# Reading the interface of a minibinder against thymidylate kinase

The target is thymidylate kinase from Actinomycetes, an enzyme that phosphorylates thymidine monophosphate to supply DNA synthesis.

Target sequence: MTGRFVALEGIDGVGKTTLAGRVADLTYEQWLAGEGREPPGVVFVSRRARSGTSPFAATLMEHLAQMLWHSGDSRDLEPAFWVTLQASWFTAHSTCVIGPVLDSGHDVVVDGWYYKFWSKLLGQGFRRDDLETVFAGVREPDRVILLDADVAAVFDRRADFRPTELGLHAGYRGLDRDSFIDYQGRGLTVLREMARGLGWTTLTVTAGETVPETADYARTALRKALHRYA

Starting binder, 76 residues: DLRRRILILLVLLLVLIALGFAFEKKKRGEFTEEDEEIFSQESVEDFVSSFDFPDDDDLDEVLSIVREIFEVYRSL

The predicted pose of the binder on its target:
């Protein structure tokens, strides 16, 4: 029986990666090593993971990652170029990383999928239908859990943010707390709209909650989303 | 329809990106025996076959194009 695919979504800094790691039973690397052999178990697959089962796909995805996240933040290329590269990444990841884990009967939790990227593109005027067409080969999660939090609290909780997370490409004069709150707040508004329209589960990350407390709520939401207790 | 065609095009784009990097590595004299296996026709065809095309004709079309690419590549 094929496993189920769940995505955690939310703004930069909300804790998607930490929570994915805490709610999962094993990592993708542990799965590759043959640990946790009896399904179902929840495997944390990083959104940035490269294939561990196909050397060709691993090499391809390494080159895609270099172009997408390590080539400098050039504005010389049109947004449509970056949309195509992002779609290529998610298409390869779906088939060559997530797919094999699901086919083994394990469930997958990923620390972000394409929806945050779409929230930025929709804000730039891309049409939803065009994005759906370009991403048609990308595996759609069975469930999405939106980690909803106060944006200012998210900023105040972390030591540092990348310039892109502060809105580098969005035209802010300063890259600071104010730019983060406005930039990520706009993204969160769109994610909330997606959550309503697409029927996502929303998990509110309350100020003052410890990481273990948030993880307990996330684990409960994950198990409900997987429908393993019916 | 258009969604089927986009998947075909993206898979072919992925193949061409990988082979483009392999070709550049070969031109620089950096192409190893390991690279020969990774970028072999068999490896590329296995990669293409891993995608879940809605129609068997779509897979056959992509594989046919891959084979033509390798015929051209070998003639260089």
């Amino acid at each position: 029986m094929t496993g189920r695919f769940v995505a955690l979504e939310g703004i930069d800094g909300v804790g998607k990666t930490t929570l994915a790691g805490r709610v999962a039973d094993l990592t993708y690397e542990q799965w590759l090593a043959g640990e946790g052999r009896e399904p179902p178990g929840v495997v944390f697959v990083s959104r940035r993971a490269r294939s561990g089962t196909s050397p060709f796909a691993a090499t391809l995805m390494e080159h895609l990652a270099q172009m997408l996240w390590h080539s400098g933040d050039s504005r010389d290329l049109e947004p449509a170029f970056w949309v195509t590269l992002q779609a290529s990444w998610f298409t390869a990841h779906s088939t060559c990383v997530i797919g094999p884990v699901l086919d083994s009967g394990h469930d997958v939790v990923v620390d972000g999928w394409y929806y945050k990227f779409w929230s930025k593109l929709l804000g730039q005027g891309f049409r939803r239908d065009d994005l759906e067409t370009v991403f048609a080969g990308v595996r759609e999660p069975d469930r999405v859990i939106l980690l909803d939090a106060d944006v200012a609290a998210v900023f105040d909780r972390r030591a540092d943010f990348r310039p892109t997370e502060l809105g580098l490409h969005a035209g802010y004069r300063g890259l600071d707390r104010d730019s983060f709150i406005d930039y990520q707040g706009r993204g969160l508004t769109v994610l909330r709209e997606m959550a309503r329209g697409l029927g996502w589960t929303t998990l509110t990350v309350t100020a003052g909650e410890t990481v273990p407390e948030t993880a307990d709520y996330a684990r409960t939401a994950l198990r409900k989303a997987l429908h393993r207790y019916a | 329809d258009l969604r089927r065609r986009i998947l075909i095009l993206l898979v072919l784009l992925l193949v061409l990106i990988a082979l483009g990097f392999a070709f550049e590595k070969k031109k620089r004299g950096e192409f190893t025996e390991e690279d020969e296996e990774i970028f072999s026709q068999e490896s590329v065809e296995d990669f293409v076959s891993s995608f879940d095309f809605p129609d068997d004709d779509d897979l056959d079309e992509v594989l046919s194009i891959v084979r033509e690419i390798f015929e051209v590549y070998r003639s260089l």

The site is mostly helical. The target's Pro55, Phe56, Leu60 and Met67 offer a hydrophobic surface, which continues past Ser88, Thr91 and Ala92 toward Glu132 through Gly137. The binder lays its first helix along this site, with further contacts from its second and third helices and a loop.

All structures and binding outcomes here are computational estimates, and none has been measured. Each mutant is made from the best design so far and compared with it, and substitutions always refer to the binder.

## 1. Phe21Tyr/Val44Leu/Phe51Tyr

Phe21Tyr/Val44Leu/Phe51Tyr is predicted to reduce affinity sharply, and the mutant has no reliable placement on the target. In the starting design, Phe21 rests against the target's His63 and Met67, Val44 against its Phe56, and Phe51 against its Thr91 and Thr95. Even conservative changes may crowd such contacts, and a buried hydroxyl needs a hydrogen-bond partner.

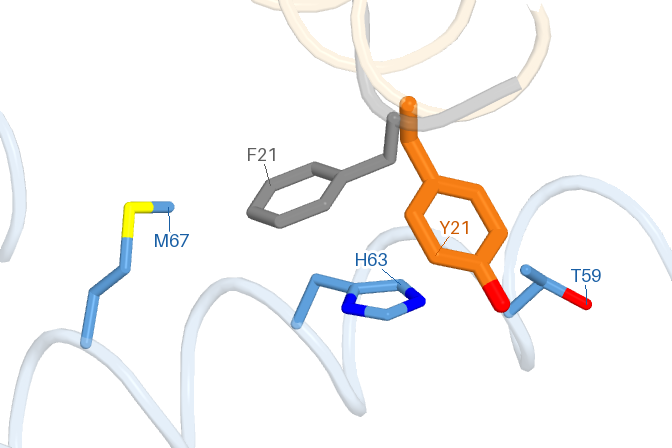
Phe21Tyr beside the target's Thr59, His63 and Met67, with the old side chain gray, the new one orange and target residues blue. In every panel, a dashed line is a polar contact in that particular model; only those that persist from model to model count as bonds in the text.

## 2. Ile17Val/Ile38Asn/Phe47Arg

After Ile17Val/Ile38Asn/Phe47Arg, modelled binding moves steeply downward, and the complex becomes uncertain. Ile17 originally meets the target's Leu60 and Met67, Ile38 covers its Pro55 and Phe56, and Phe47 sits among its Phe56, Ala57, Leu60 and Cys96. Burying a charge in that greasy patch is plausibly costly, although the other substitutions also remove hydrophobic surface.

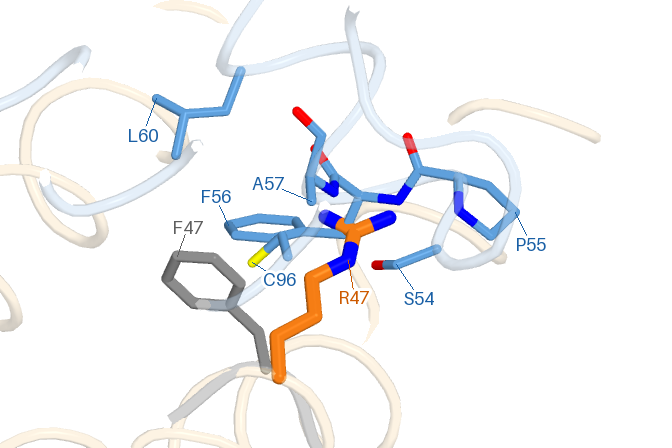
Phe47Arg, overlaid on the earlier design's pose, near the target's Phe56, Ala57, Leu60 and Cys96.

## 3. Leu7Ile/Val44Met

Put simply, Leu7Ile/Val44Met is expected to make the binder stick far less tightly, with no dependable pose. Leu7 only grazes the target's Thr91 and Gly137, whereas Val44 sits against its Phe56. Both mutants that enlarge Val44 fare badly, hinting at limited room, but neither changes it alone.

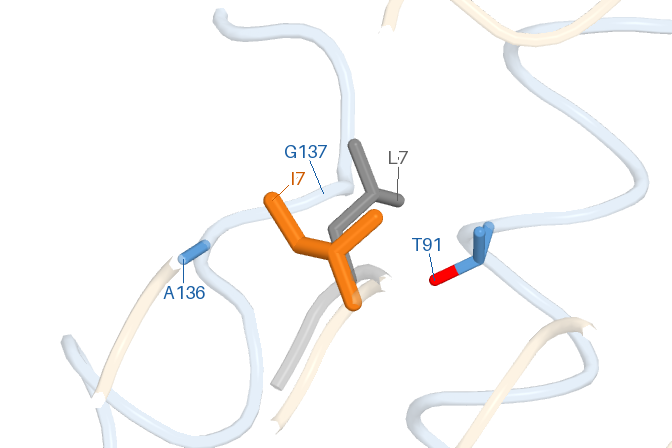
Leu7Ile near the target's Thr91, Ala136 and Gly137.

## 4. Ala18Gly/Phe21Gln/Phe51His

With Ala18Gly/Phe21Gln/Phe51His, the binder likely ranks far below the best design so far, and its position is unresolved. Glycine removes the methyl group that meets the target's Phe56 and Leu60, and tends to loosen helices. Glutamine and histidine put polar groups where phenyl rings lie against the target's Met67 and Thr91, respectively. Any of these could contribute.

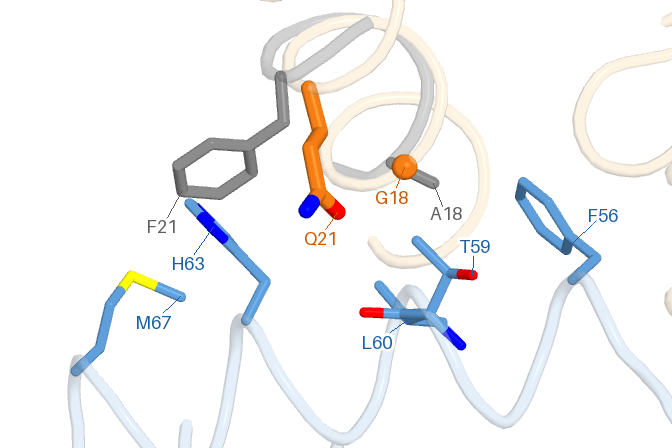
Phe21Gln and Ala18Gly with the target's Phe56, Leu60, His63 and Met67.

## 5. Arg3Val/Phe47Val

Arg3Val/Phe47Val makes for a much worse predicted binder, without a trustworthy bound structure. Arg3 forms a salt bridge with the target's Glu132 and lies along its Thr133 and Ala136, and valine cannot supply that charge. At position 47, valine stays hydrophobic but probably fills too little of the space by the target's Phe56 and Leu60.

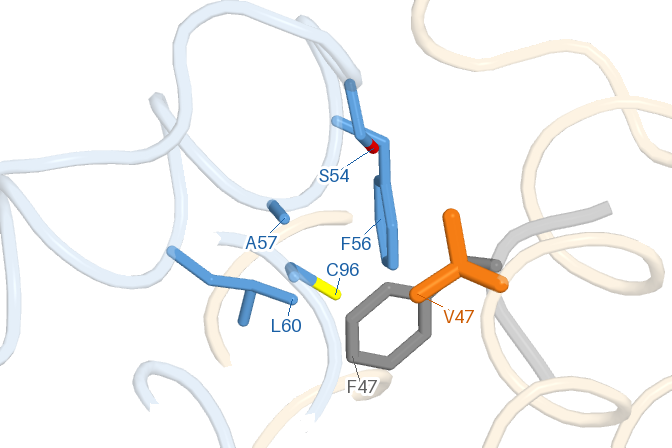
Phe47Val beside the target's Phe56, Ala57, Leu60 and Cys96.

## 6. Ile6Val/Leu7Lys/Leu10Thr

Ile6Val/Leu7Lys/Leu10Thr is predicted to enhance affinity, and it becomes the best design so far. Val6 keeps isoleucine's contacts with the target's Thr133 and Val134. Lys7 settles against the target's Gly137, and Thr10 against its Ser88 and Thr91, where both leucines make only glancing contact.

Smaller side chains at 6 and 10 may let the helix seat better, and threonine suits neighbors that carry hydroxyls. Lysine can pack with its hydrocarbon stem while leaving its charge in water. No substitution can take the credit alone, and all three are carried forward.

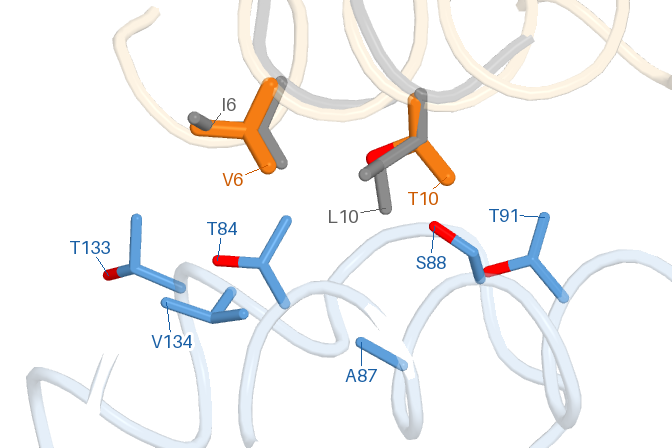
Leu10Thr and Ile6Val with the target's Ser88, Thr91, Thr133 and Val134.

## 7. Ile17Met/Ser50Gln

After Ile17Met/Ser50Gln, computed binding moves downward, so the pair is dropped. Ile17 rests on the target's Leu60, while Met17 reaches its Leu64 instead. Gln50, like serine, only brushes the target's Thr95 and Cys96, and also grazes its Ser54. Giving up the Leu60 contact for one made by a more flexible side chain may explain the loss.

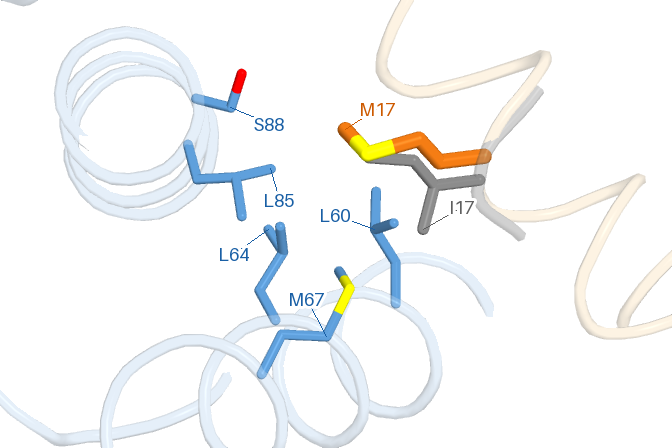
Ile17Met among the target's Leu60, Leu64 and Met67.

## 8. Leu13Ile/Ile38Met/Phe39Ile

Leu13Ile/Ile38Met/Phe39Ile is expected to loosen the binder's hold greatly, leaving no credible docked arrangement. Leu13 only skims the target's Thr84 and Ser88, but Ile38 and Phe39 together cover its Pro55, Phe56 and Thr59. Every replacement is hydrophobic, which suggests that side-chain shape matters as well as greasiness.

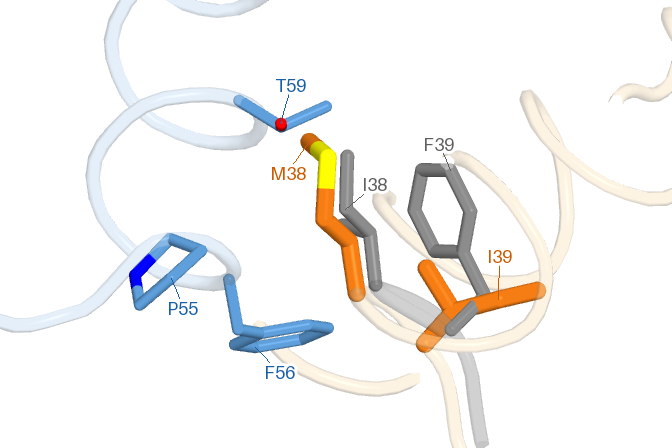
Ile38Met and Phe39Ile beside the target's Pro55, Phe56 and Thr59.

## 9. Leu14Trp/Ile17Phe/Ile38Thr

With Leu14Trp/Ile17Phe/Ile38Thr, the binder likely ranks well below the best design so far, and no firm pose emerges. Leu14 fits among the target's Leu60, Ser88 and Ala92, and Ile17 shares the Leu60 contact. Large rings on neighboring helical turns may overfill this space, while Thr38 offers less nonpolar cover for the target's Pro55 and Phe56.

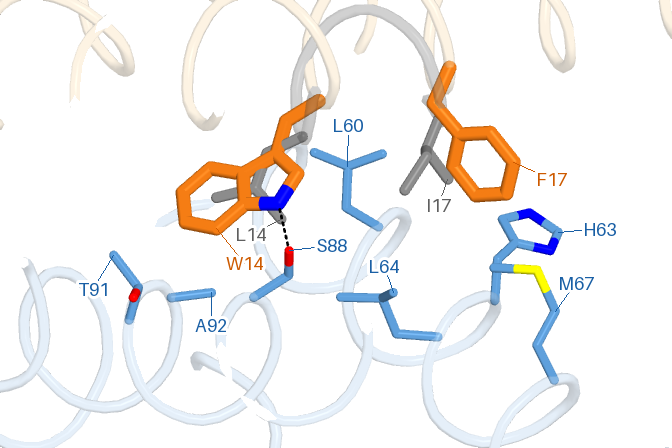
Leu14Trp and Ile17Phe near the target's Leu60, Met67, Ser88 and Ala92.

## 10. Val6Leu/Phe39Pro

Val6Leu/Phe39Pro yields a far poorer binder in the prediction, with its placement in doubt. Valine and isoleucine at position 6 both contact the target's Thr133 and Val134, and leucine branches differently from either. Proline is the more drastic change, removing the ring that meets the target's Phe56 and Thr59 and possibly distorting the binder's second helix.

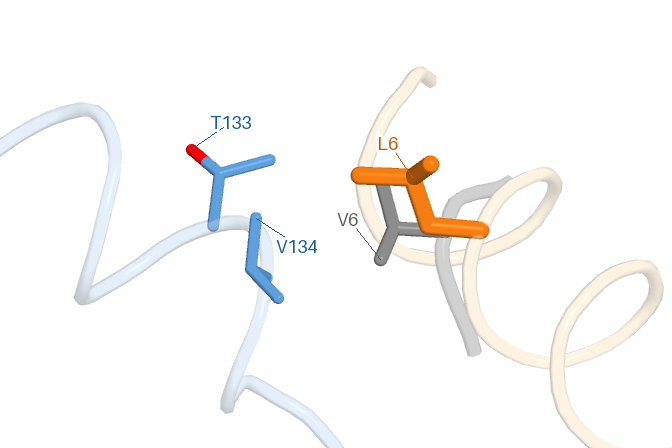
Val6Leu next to the target's Thr133 and Val134.

## 11. Lys7Phe/Thr10Gln/Tyr73Leu

Lys7Phe/Thr10Gln/Tyr73Leu is predicted to be about neutral for affinity and is not kept. Phe7 preserves the contact with the target's Gly137, so a positive charge appears dispensable there. Gln10 only grazes the target's Ser88, Thr91 and nearby residues, where threonine sits more firmly. Neither residue at position 73 steadily touches the target. Small gains and losses could be cancelling.

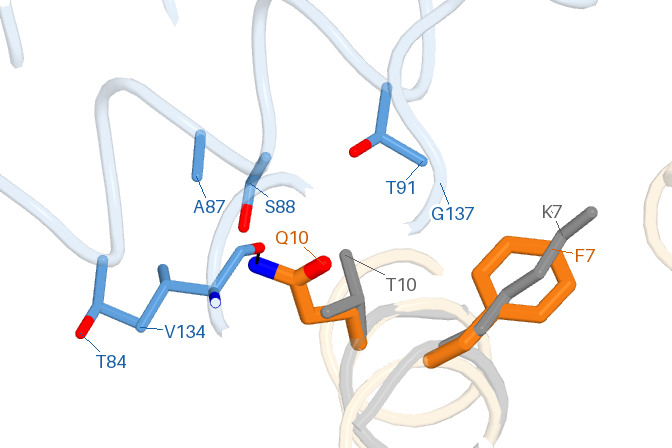
Thr10Gln and Lys7Phe with the target's Ser88, Thr91 and Gly137.

## 12. Leu2Arg/Ile38Ala/Phe47Tyr

Following Leu2Arg/Ile38Ala/Phe47Tyr, modelled binding falls a long way, and the pose cannot be trusted. Arginine replaces a leucine lying against the target's Thr133, and alanine removes most of the side chain covering its Pro55 and Phe56. Tyr47 keeps a ring, but its hydroxyl may be unwelcome near the target's Ala57, Leu60 and Cys96.

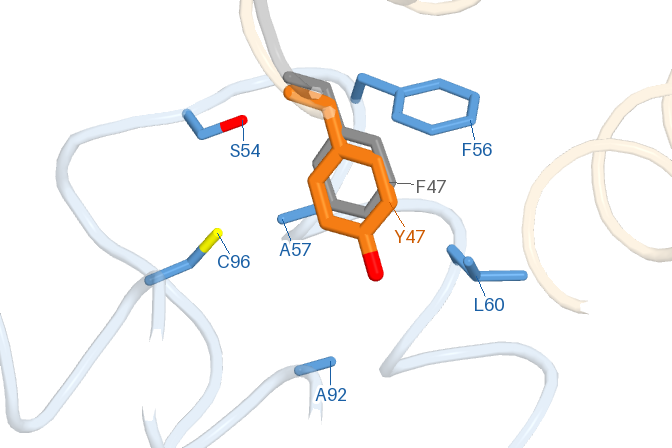
Phe47Tyr near the target's Phe56, Ala57, Leu60 and Cys96.

## 13. Arg3Ile/Leu13Val/Ile17Val

Arg3Ile/Leu13Val/Ile17Val should, by the prediction, make the binder cling much less tightly, and no convincing complex forms. Isoleucine cannot replace the salt bridge to the target's Glu132. The valines shorten the side chains facing its Thr84, Ser88 and Leu60. Both mutants lacking Arg3 do poorly, consistent with a useful charge pair, though each has other substitutions.

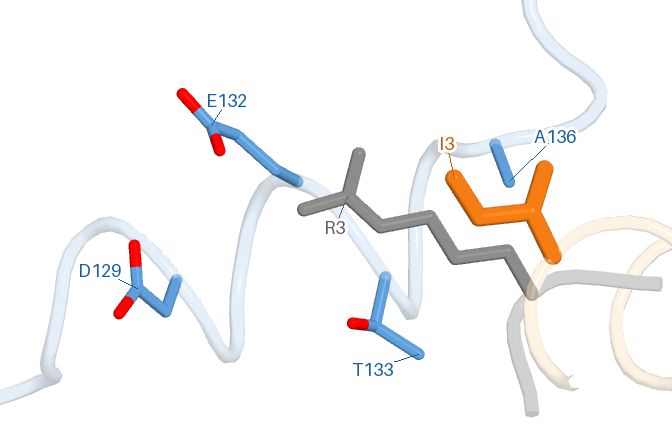
Arg3Ile beside the target's Glu132, Thr133 and Ala136.

## 14. Lys7Asp/Ile38Val

With Lys7Asp/Ile38Val, the binder likely falls far behind the best design so far, and its docking is uncertain. Aspartate puts a short, negatively charged side chain where lysine reaches the target's Gly137. Valine takes just a methylene from the side chain covering the target's Pro55 and Phe56. That patch may demand a close fit, but the effects cannot be separated.

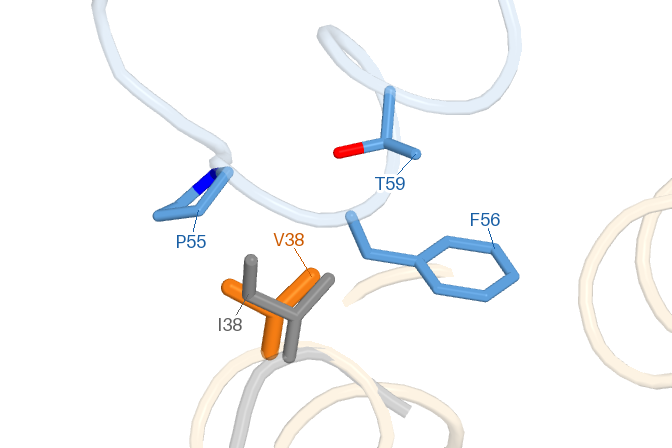
Ile38Val with the target's Pro55, Phe56 and Thr59.

## 15. Lys7Tyr/Leu14Arg

Lys7Tyr/Leu14Arg makes for a much weaker modelled binder with no well-defined pose. Position 7, by the target's Gly137, has already tolerated a ring in mutant 11, so suspicion falls mainly on Arg14. It brings a long, charged side chain to the space among the target's Leu60, Ser88 and Ala92, none of which can balance the charge.

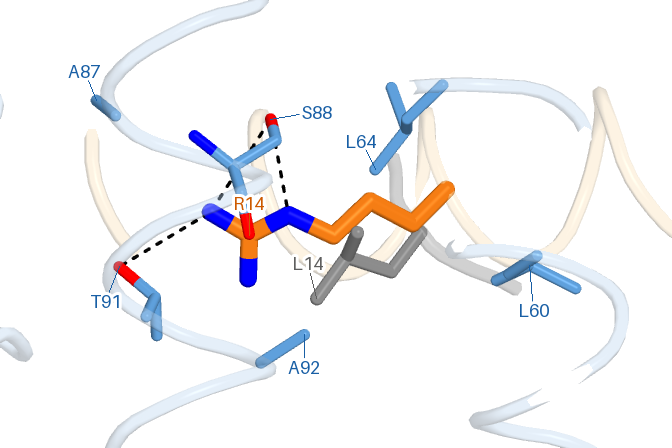
Leu14Arg among the target's Leu60, Ser88, Thr91 and Ala92.

## 16. Pro54Leu/Tyr73Phe

Pro54Leu/Tyr73Phe is predicted to raise affinity and becomes the best design so far. Neither position steadily contacts the target, before or after. The gains appear elsewhere: the binder's Phe53 now lies against the target's Thr91 and Gly137, and Lys7 also reaches the target's Ala136.

Removing proline's backbone constraint may let the loop present the adjacent Phe53, while Phe73 might alter the binder's internal packing. Both explanations are inferences, and both substitutions are carried forward.

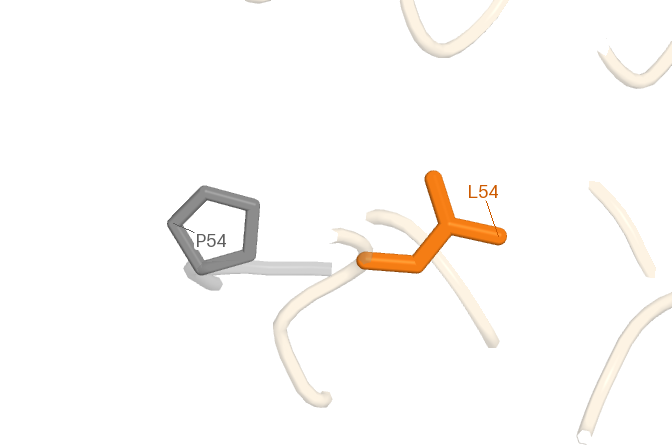
Pro54Leu, with the old binder overlaid on the new pose and no target residue near enough to draw.

## 17. Lys7Leu/Ala18Trp/Phe51Ser

After Lys7Leu/Ala18Trp/Phe51Ser, computed binding drops steeply, with no reliable bound arrangement. Tryptophan probably cannot fit where alanine meets the target's Phe56 and Leu60, and serine removes the ring lying over its Thr91 and Thr95. Leu7 restores the starting residue in place of the lysine that contacts the target's Ala136 and Gly137.

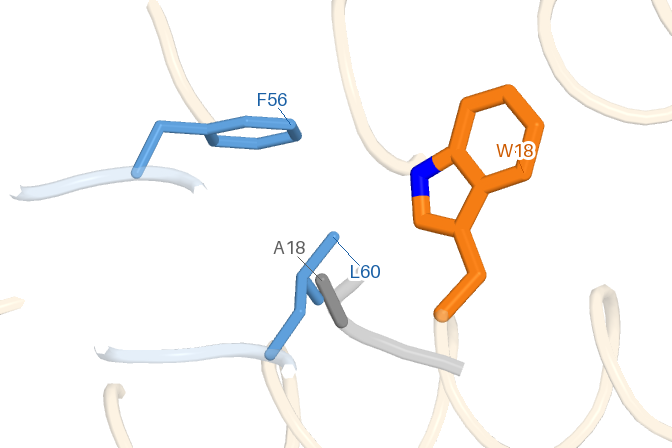
Ala18Trp next to the target's Phe56 and Leu60.

## 18. Leu13Met/Ser50Asp

Leu13Met/Ser50Asp is expected to leave the binder sticking about as tightly as before, and it is not adopted. Met13 rests against the target's Thr84 and Leu85, whereas leucine only skims its Thr84 and Ser88. Asp50, like serine, hardly reaches the target's Thr95. A closer contact at the interface's edge does not necessarily improve the prediction.

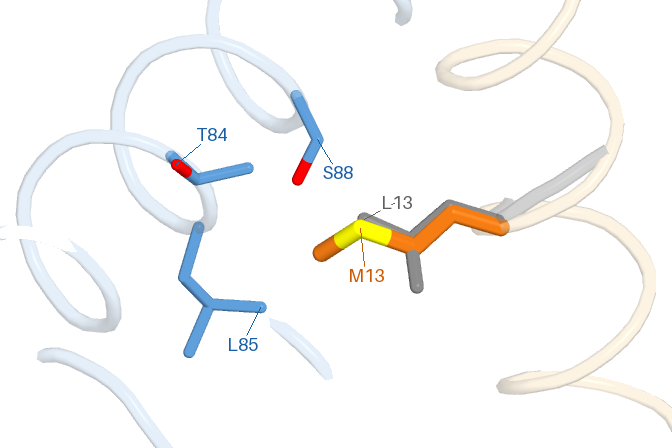
Leu13Met beside the target's Thr84, Leu85 and Ser88.

## The resulting design

The best design overall is mutant 16, which carries Ile6Val/Leu7Lys/Leu10Thr/Pro54Leu/Tyr73Phe. It is predicted to bind far better than the starting design, with a confidently modelled interface.

Final sequence: DLRRRVKILTVLLLVLIALGFAFEKKKRGEFTEEDEEIFSQESVEDFVSSFDFLDDDDLDEVLSIVREIFEVFRSL

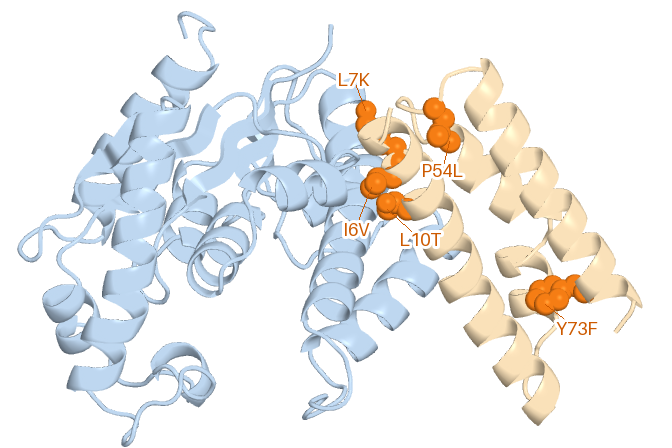
The final complex, with the target pale blue, the binder pale orange and side chains that differ from the start as orange spheres.

## What this target wants from a binder

The predictions favor a closely fitted hydrophobic core around the target's Phe56 and Leu60. The binder supplies it with aliphatic Leu14, Ile17, Ile38 and Val44, small Ala18, and aromatic Phe39 and Phe47. Its Phe21 extends the cover to the target's His63 and Met67, while Phe51 and Phe53 meet the target's Thr91.

Toward the other end, they favor compact Val6 and Thr10, Leu2 against the target's Thr133, and Arg3 paired with the target's Glu132. Lys7 serves beside the target's Gly137, though phenylalanine is tolerated there in one combination. Leu54 and Phe73 are favored together without directly contacting the target, and binder positions 13 and 50 allow some variation.

The predictions argue against charges at binder positions 14 and 47, large rings at 14, 17 and 18, polar replacements for the contacting phenylalanines, and loss of Arg3. Even conservative swaps at 38 and 44 appear only in mutants with much weaker predicted binding. Because every mutant combines substitutions, these preferences are firmer as a pattern than for any single residue.